Interviewer: The target is a protein containing an N-acetyltransferase domain, and the binder is a nanobody, numbered sequentially along its chain.

Target: MCFVPYYKVNHCEEAFAWYQDVNLVYLVDGVKLPYSQATLEAMYSYLDRHGELFWIEVKEKGEWFPIGDITLSQDNLPIVIGNSAYQHRGLGKKILSALIELARVKGWKELRVKEIYTYNHASRRCFKSLGFVENGATEKGRSFILELV

Starting binder: QVQLQESGGGLVQPGGSLRLSCAASGRTFEYYAMGWFRQAPGKGREFVASISADGSSTDYTDSVKGRFTISRDNAKNTMYLQMNNLKPEDTATYYCARGLFIRGGRSEDEYDHWGQGTQVTVSS

The predicted pose of the binder on its target:
């Protein structure tokens, strides 16, 4: 598994398929609608402007392929495992651990998450398991913070 | 190219009500979140309310919670803002905006199309 810098023209077909899953979109955006192609492109353009956007790639049988996306920024940490074959395998915790270490190498003093929805129990447990603590109420959930030493 | 036109502004006494409308041209209105922002004289433009593409999720700035209600009618390509119990501090030009995404956001850079604005004045 590795983090590959986002490049606008690659992996868009795989990523589009991930965001056709309305259950995935509900966990990410709180709305049960599939993304249009325009929405997908706008989301990645926005994330690329406001943080360091990466593909999550895995290697199977000699070939690398994308399974999700992540964004590293000081004010939010979006993590999406879009390929269903790789969901619920503990990869979220491994991915988040790697992002925490990258932030430490960059000399960052904290990481923040703007909102995790109250019904997204898996995400809440994952972040808490790595030391994130609730930092306040939000409109539909809680914000979280991790102090880095 | 989408165009947005606000209407329903006006002069009202404190405690009064107004209903703003935002008509959107074009197809695919139901694919995008929508928002209301406002700008008082001499101040920056601030977030008021947002609504998701399907209308299922809403968000409000604290100063308007319980007084303002955002809604949309996707069949008519129209978004609304019902403003009750209006106060002098609500005086501003109100802008509707079309979001980039299916969920609304609080930052102006999450919106790519803006209306011309409609004036709301609350004065005794």
């Amino acid at each position: 598994m590795c983090f590959v810098p986002y490049y606008k023209v690659n992996h868009c077909e795989e990523a589009f398929a991930w965001y056709q899953d309305v259950n995935l979109v509900y966990l990410v955006d709180g709305v049960k609608l599939p993304y249009s192609q325009a929405t997908l492109e706008a989301m990645y353009s926005y994330l690329d402007r406001h943080g360091e956007l990466f593909w999550i790639e895995v290697k199977e049988k000699g070939e690398w392929f994308p399974i999700g996306d992540i964004t590293l920024s000081q004010d939010n940490l979006p993590i999406v495992i879009g390929n269903s074959a790789y969901q619920h395998r503990g990869l979220g915790k491994k991915i988040l651990s790697a992002l925490i270490e990258l932030a430490r190498v960059k000399g960052w003093k904290e990481l923040r998450v703007k909102e995790i929805y109250t019904y997204n129990h898996a995400s809440r447990r994952c972040f808490k398991s790595l030391g994130f603590v609730e930092n306040g109420a939000t409109e539909k959930g809680r914000s979280f913070i991790l102090e880095l030493v | 190219q989408v165009q947005l036109q606000e209407s329903g502004g006006g002069l009202v006494q404190p405690g009064g009500s107004l209903r703003l409308s935002c008509a959107a041209s074009g197809r695919t209105f139901e694919y995008y979140a929508m928002g209301w922002f406002r700008q008082a004289p001499g101040k920056g433009r601030e977030f008021v309310a947002s609504i998701s593409a399907d209308g299922s999720s809403t968000d409000y700035t604290d100063s308007v919670k319980g007084r303002f209600t955002i809604s949309r009618d996707n069949a008519k390509n129209t978004m609304y803002l019902q403003m009750n119990n209006l106060k002098p501090e609500d005086t501003a030009t109100y802008y509707c905006a079309r979001g980039l995404f299916i969920r609304g956001g609080r930052s102006e850079d999450e919106y790519d199309h803006w209306g011309q604005g409609t004036q709301v004045t609350v004065s005794s």

Where do they meet?

Designer: On a patch of target helices and loops. The helices present D29, A42, M43, Y46 and H50, and the loops add V31, L33, Y35, E139 and K140. The nanobody approaches mainly through CDR2 and CDR3. All structures and outcomes here are computer predictions, not measurements.

Interviewer: Suppose the starting binder carries Y32R, D59I and R103K. Does it become a poorer binder?

Designer: Yes, a far poorer one is predicted. Originally, binder Y32 grazes target A38, D59 lies against the like-charged target E139, and R103 rests on target D29. This candidate has no reliable pose, so any benefit from removing the charge clash is hidden.

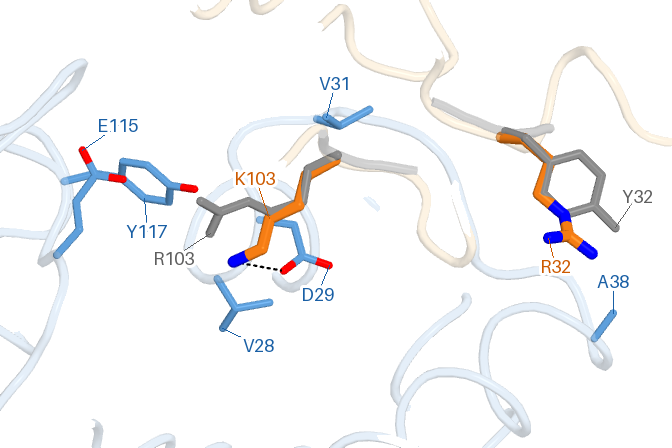
R103K and Y32R near target D29 and A38, with old side chains gray, new ones orange and target residues blue. The close-ups each come from a single predicted structure, whose polar contacts are dashed; only those that persist from model to model count as bonds in the text.

Interviewer: Is binding better after A53S alone, or not?

Designer: Not better; it's predicted to be far worse. Binder A53 only brushes target L33, yet serine leaves no dependable pose. A hydroxyl may be unwelcome beside that leucine, but so light a contact hardly explains the drop.

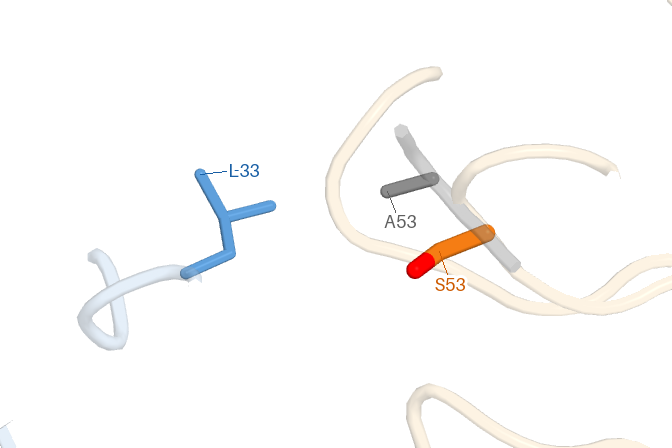
A53S beside target L33.

Interviewer: Do Y31M, A53V and T58L together tend to improve or spoil binding?

Designer: They spoil it badly in the prediction. Binder Y31 skims target S36 and T39, A53 skims target L33, and T58's backbone hydrogen-bonds to target K140. Leucine keeps those backbone atoms, so the old contacts don't explain why the placement becomes uncertain.

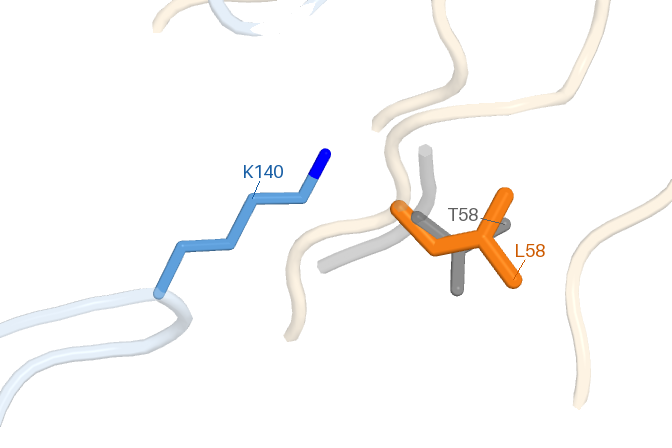
T58L beside target K140.

Interviewer: Say whether Y32L, S52N and S56K hurt or help.

Designer: They hurt predicted binding greatly. Binder Y32 lightly touches target A38, and both serines lie near target V31. Larger polar side chains may fit poorly by that valine, though no trustworthy pose emerges to show it.

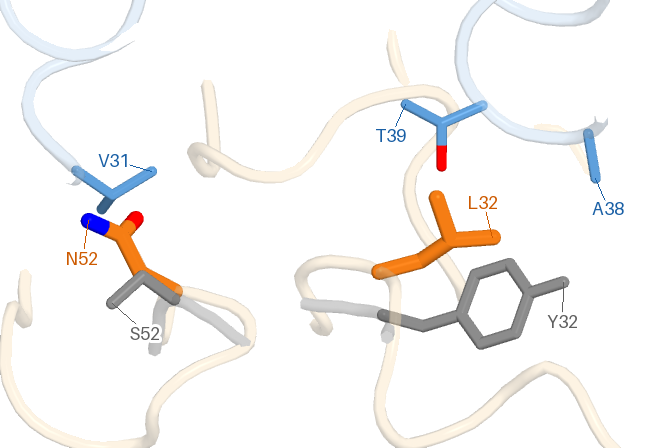
Y32L and S52N near target V31, A38 and T39.

Interviewer: If we swap in Y31D, S57L and I102L, does the binder hold on any differently?

Designer: Yes, it's predicted to hold on better, and this becomes the current lead. Binder L57 packs against target G30 and K140, which serine only grazed. Binder L102 settles on target L33 and Y35, where isoleucine met D29, V31 and Y35. Binder D31 just brushes target T39, and T58 loses its backbone hydrogen bond. Added nonpolar packing may be the reason, but no replacement is isolated.

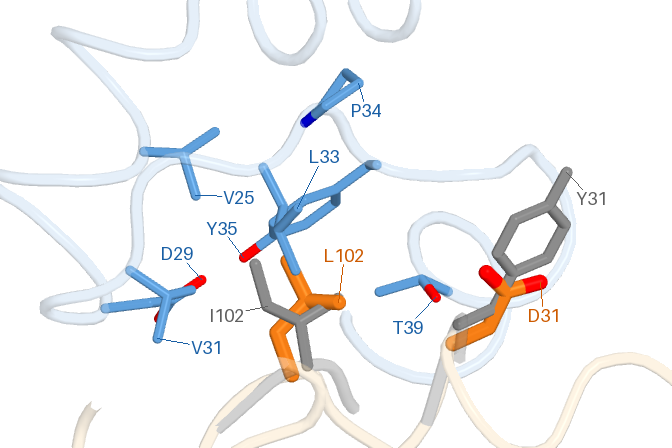
I102L and Y31D near target V31, L33, Y35 and T39.

Interviewer: Suppose that lead gains S52M, F101N and E110R. Is it a poorer binder?

Designer: Yes, much poorer by prediction, with no settled pose. In the lead, binder F101 covers target A42, M43 and Y46, E110 also leans on Y46, and S52 grazes target V31. Losing the ring over that hydrophobic patch is a plausible cost, though the charge reversal or methionine could contribute.

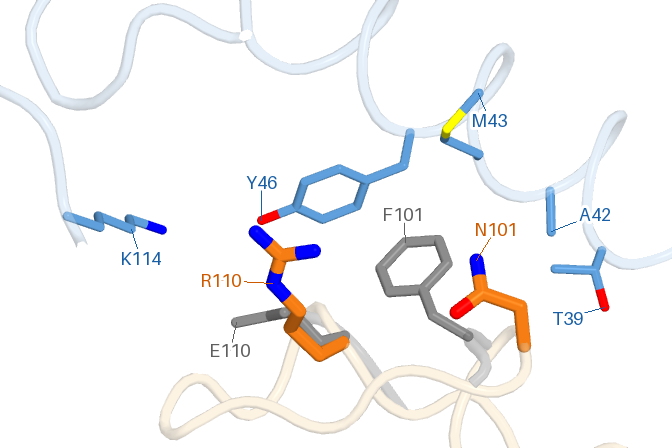
E110R and F101N, overlaid on the earlier pose, near target A42, M43, Y46 and K114.

Interviewer: Is binding better after S56G, T58V and L100G, or not?

Designer: No, it's expected to be far worse. Binder S56 and T58 make only glancing contacts, while L100 sits against target A42. Glycine removes that side chain, and the added glycines may loosen the loops. The model finds no convincing placement.

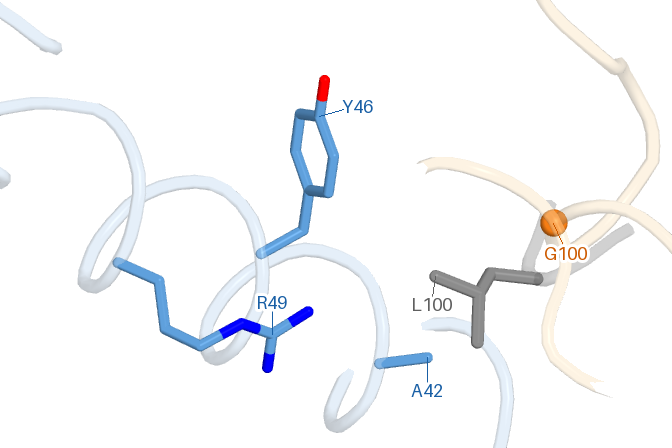
L100G, overlaid on the earlier pose, near target A42, Y46 and R49.

Interviewer: Do T58L, R103L and D109N tend to improve binding or spoil it?

Designer: They spoil it severely, as modelled, and the pose is uncertain. In the current lead, binder R103 rests on target D29, forms a salt bridge with E115 and hydrogen-bonds to Y117. Leucine cannot supply those polar interactions. Binder D109 hydrogen-bonds to target H50 and T58 grazes target E139, so their replacements may matter too.

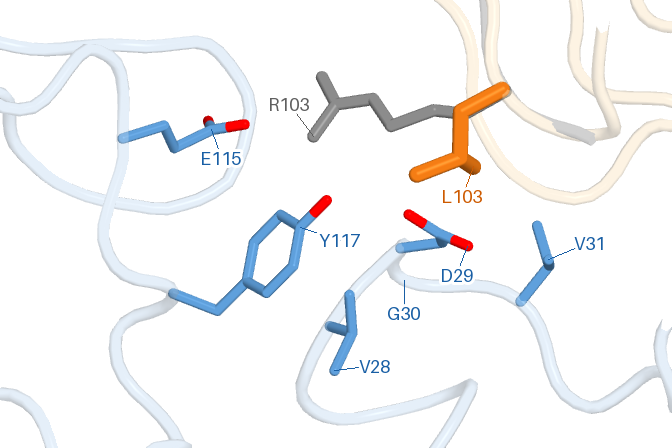
R103L, overlaid on the earlier pose, near target D29, E115 and Y117.

Interviewer: Say whether L102K by itself hurts or helps.

Designer: It hurts heavily in the prediction. Binder L102 nestles against target L33 and Y35, and lysine yields no reliable pose. Putting a charge among those hydrophobic side chains probably costs too much, even with target D29 nearby.

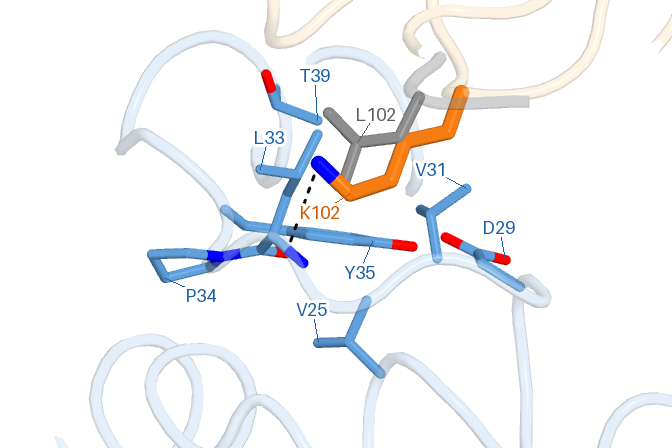
L102K near target D29, V31, L33 and Y35.

Interviewer: With D31N, S52D and D109E swapped in, does the hold change?

Designer: Yes, the binder is predicted to lose much of its hold. Binder D31 and S52 lightly touch target T39 and V31 respectively, and D109 bonds to target H50. A new charge beside valine or a longer acid at the histidine could be responsible, but there is no firm pose to judge from.

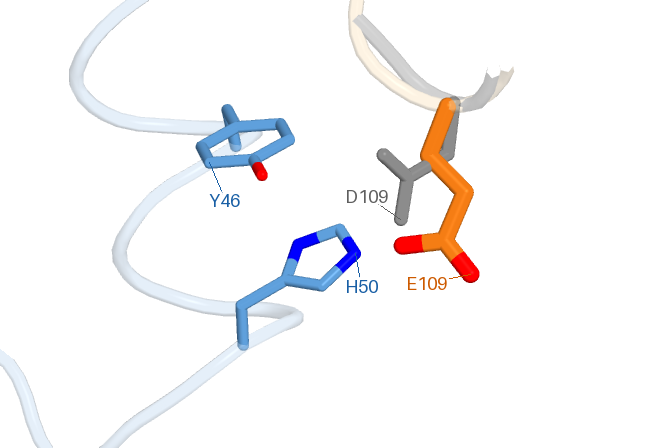
D109E, overlaid on the earlier pose, near target Y46 and H50.

Interviewer: Suppose only L100Q is present. Does that make a poorer binder?

Designer: Yes, the computed binding is far poorer, with no dependable pose. Glutamine is close to leucine in size, but brings a polar amide to target A42, whose methyl group offers no hydrogen bond. Together with the glycine candidate, this suggests binder position 100 needs a nonpolar side chain.

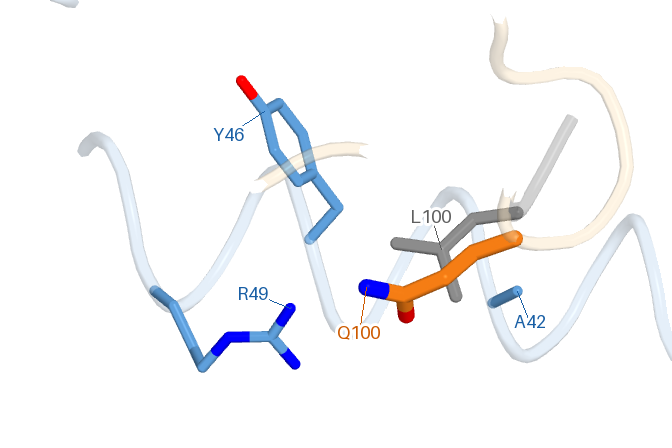
L100Q, overlaid on the earlier pose, near target A42, Y46 and R49.

Interviewer: Is binding better after D54Y, S56A and L102Y, or not?

Designer: No, the prediction is much worse. Binder D54 and L102 both lie against target L33, with S56 skimming target G30 and V31. The tyrosines may crowd that loop, although the candidate's placement is too uncertain to tell.

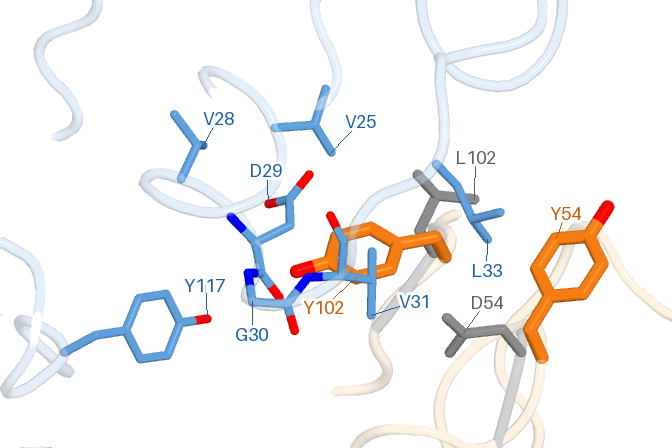
L102Y and D54Y, overlaid on the earlier pose, near target D29, V31 and L33.

Interviewer: Do S56A, L57V and D109A tend to improve or spoil it?

Designer: They greatly spoil predicted binding, leaving no credible pose. Valine may fall short of target G30 and K140, which binder L57 reaches. Alanine cannot make binder D109's hydrogen bond to target H50, and S56 loses its hydroxyl. These effects can't be separated.

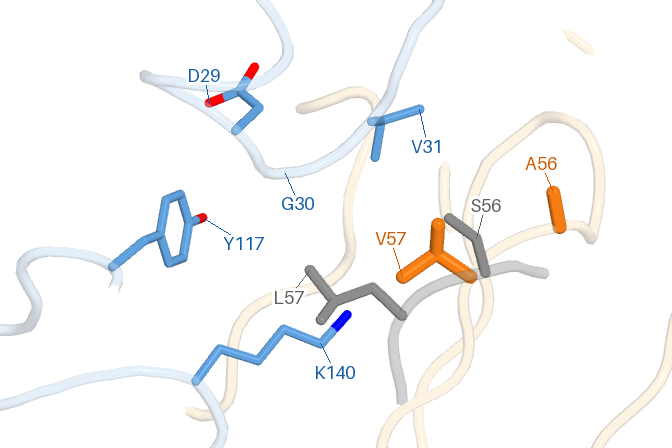
L57V and S56A near target G30, V31 and K140.

Interviewer: Say whether R106S hurts or helps.

Designer: Neither; predicted binding is about the same. At binder position 106, neither arginine nor serine makes lasting contact with the target. Binder L57 picks up packing on target V31, with no clear benefit, so the current lead keeps its arginine.

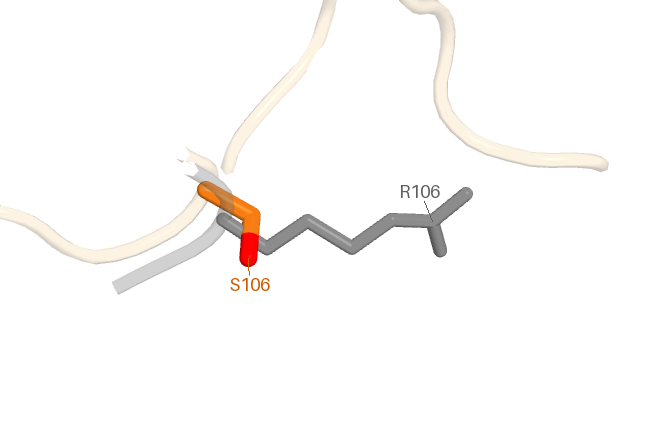
R106S, with no target residue close enough to draw.

Interviewer: If we swap in S56F, L102F and R103K, does it hold on any differently?

Designer: Yes, its modelled hold is far weaker, and no pose is reliable. Rings replace binder S56 beside target G30 and V31, and L102 against target L33 and Y35, where they may be too bulky. Lysine keeps binder R103's charge but may not bridge target E115 and Y117 as arginine does.

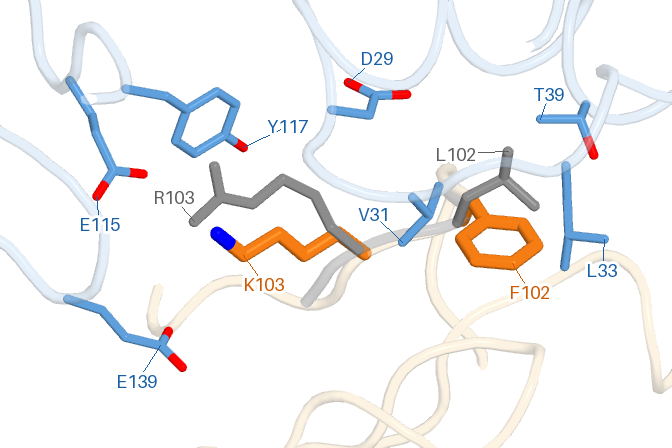
L102F and R103K near target D29, L33, E115 and Y117.

Interviewer: Suppose Y32H, A53G and F101L are present. Is the binder poorer?

Designer: Yes, it's predicted to be far poorer, without a settled pose. Leucine is hydrophobic but may cover target A42, M43 and Y46 less well than binder F101. The light contacts of binder Y32 with target A38 and A53 with target L33 are also at stake, so the ring's role remains an inference.

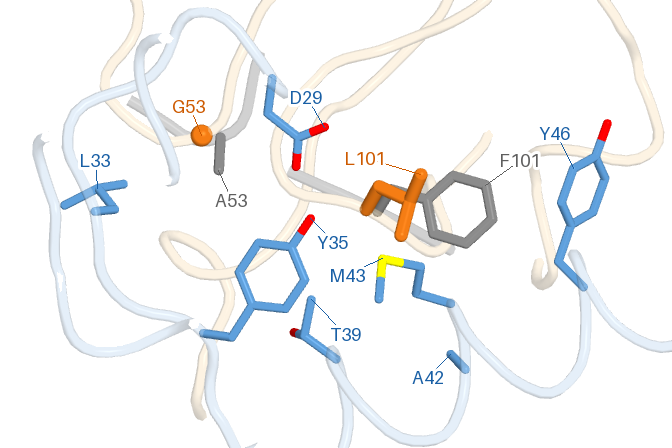
F101L and A53G near target L33, A42, M43 and Y46.

Interviewer: Is binding better after Y32F, L100V and S107Y, or not?

Designer: Far better, the prediction says, and this becomes the current lead. Binder F32 packs against target A38, T39 and A42, where tyrosine only grazed A38. Binder V100 keeps target A42 and adds Y46, while Y107, like the serine, has no steady contact. Binder T28 now meets target A38, and D31 hydrogen-bonds to target S36.

The binder gives up L57's packing on target K140, F101's on A42 and D109's bond to H50. Shedding the hydroxyl and shortening the leucine may seat it closer to the helix, but the credit belongs to the whole set.

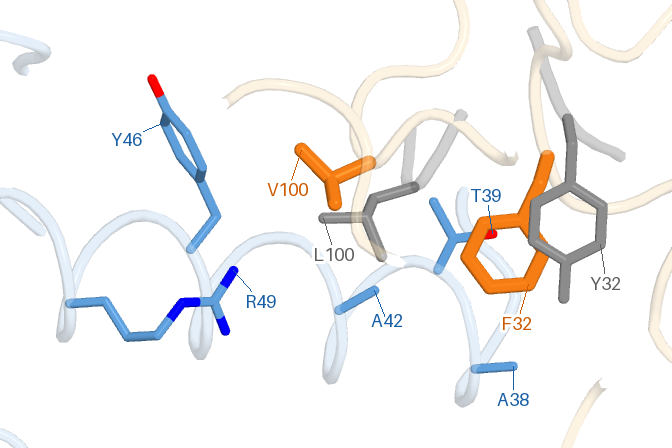
L100V and Y32F near target A38, T39, A42 and Y46.

Interviewer: Does A33G tend to improve or spoil binding?

Designer: It improves predicted binding and is carried forward. Binder position 33 has no steady target contact before or after, so the effect is probably indirect, perhaps letting the loops resettle. Binder R103 trades its hydrogen bond to target Y117 for one to the backbone of V28, and Y107 now rests on target K114. Binder L57 leaves target V31, and D109 moves off target H50 and near the like-charged D75.

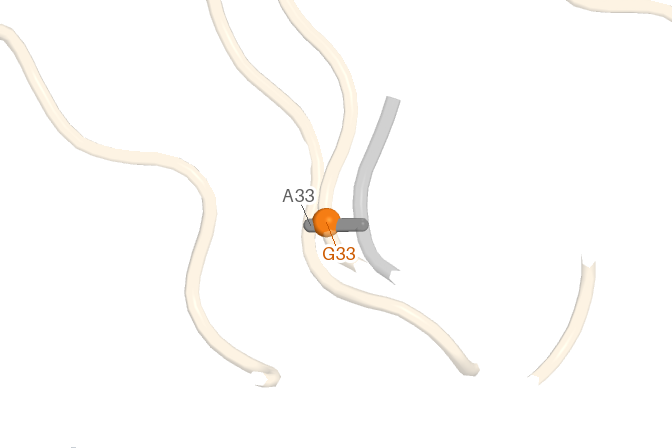
A33G, with no target residue near enough to draw.

Interviewer: Which design is best overall?

Designer: That one, combining Y31D, Y32F, A33G, S57L, L100V, I102L and S107Y. It is predicted to bind far better than the start, with a confidently modelled interface.

Final binder: QVQLQESGGGLVQPGGSLRLSCAASGRTFEDFGMGWFRQAPGKGREFVASISADGSLTDYTDSVKGRFTISRDNAKNTMYLQMNNLKPEDTATYYCARGVFLRGGRYEDEYDHWGQGTQVTVSS

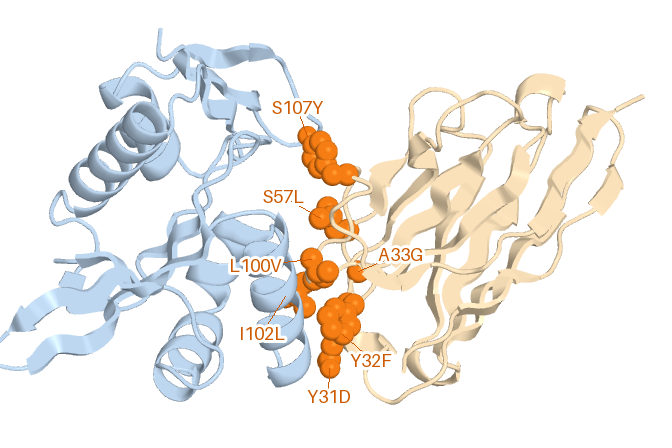
The final complex, with the target pale blue, the binder pale orange and side chains that differ from the start as orange spheres.

Interviewer: What does this target want from a binder?

Designer: The predictions favor a hydrophobic center. Binder F32, V100 and F101 cover the target helix from A38 to Y46, with rings at 32 and 101 and a compact nonpolar side chain at 100. An aliphatic L102 fits against target V31, L33 and Y35. Binder L57 packs on target K140, and glycine at 33 seems to help indirectly.

Around that center, they favor matched polar groups. Binder D31 hydrogen-bonds to target S36, R103 pairs with target D29, and D109 and E110 pair with target K114. Binder R106 ends up pairing with target E139, though it was dispensable earlier.

The clearest things to avoid are glutamine at binder position 100, lysine at 102 and serine at 53, each predicted to be very damaging alone. Rings at 102 and replacements of F101 or R103 also look risky, but appear only in combinations.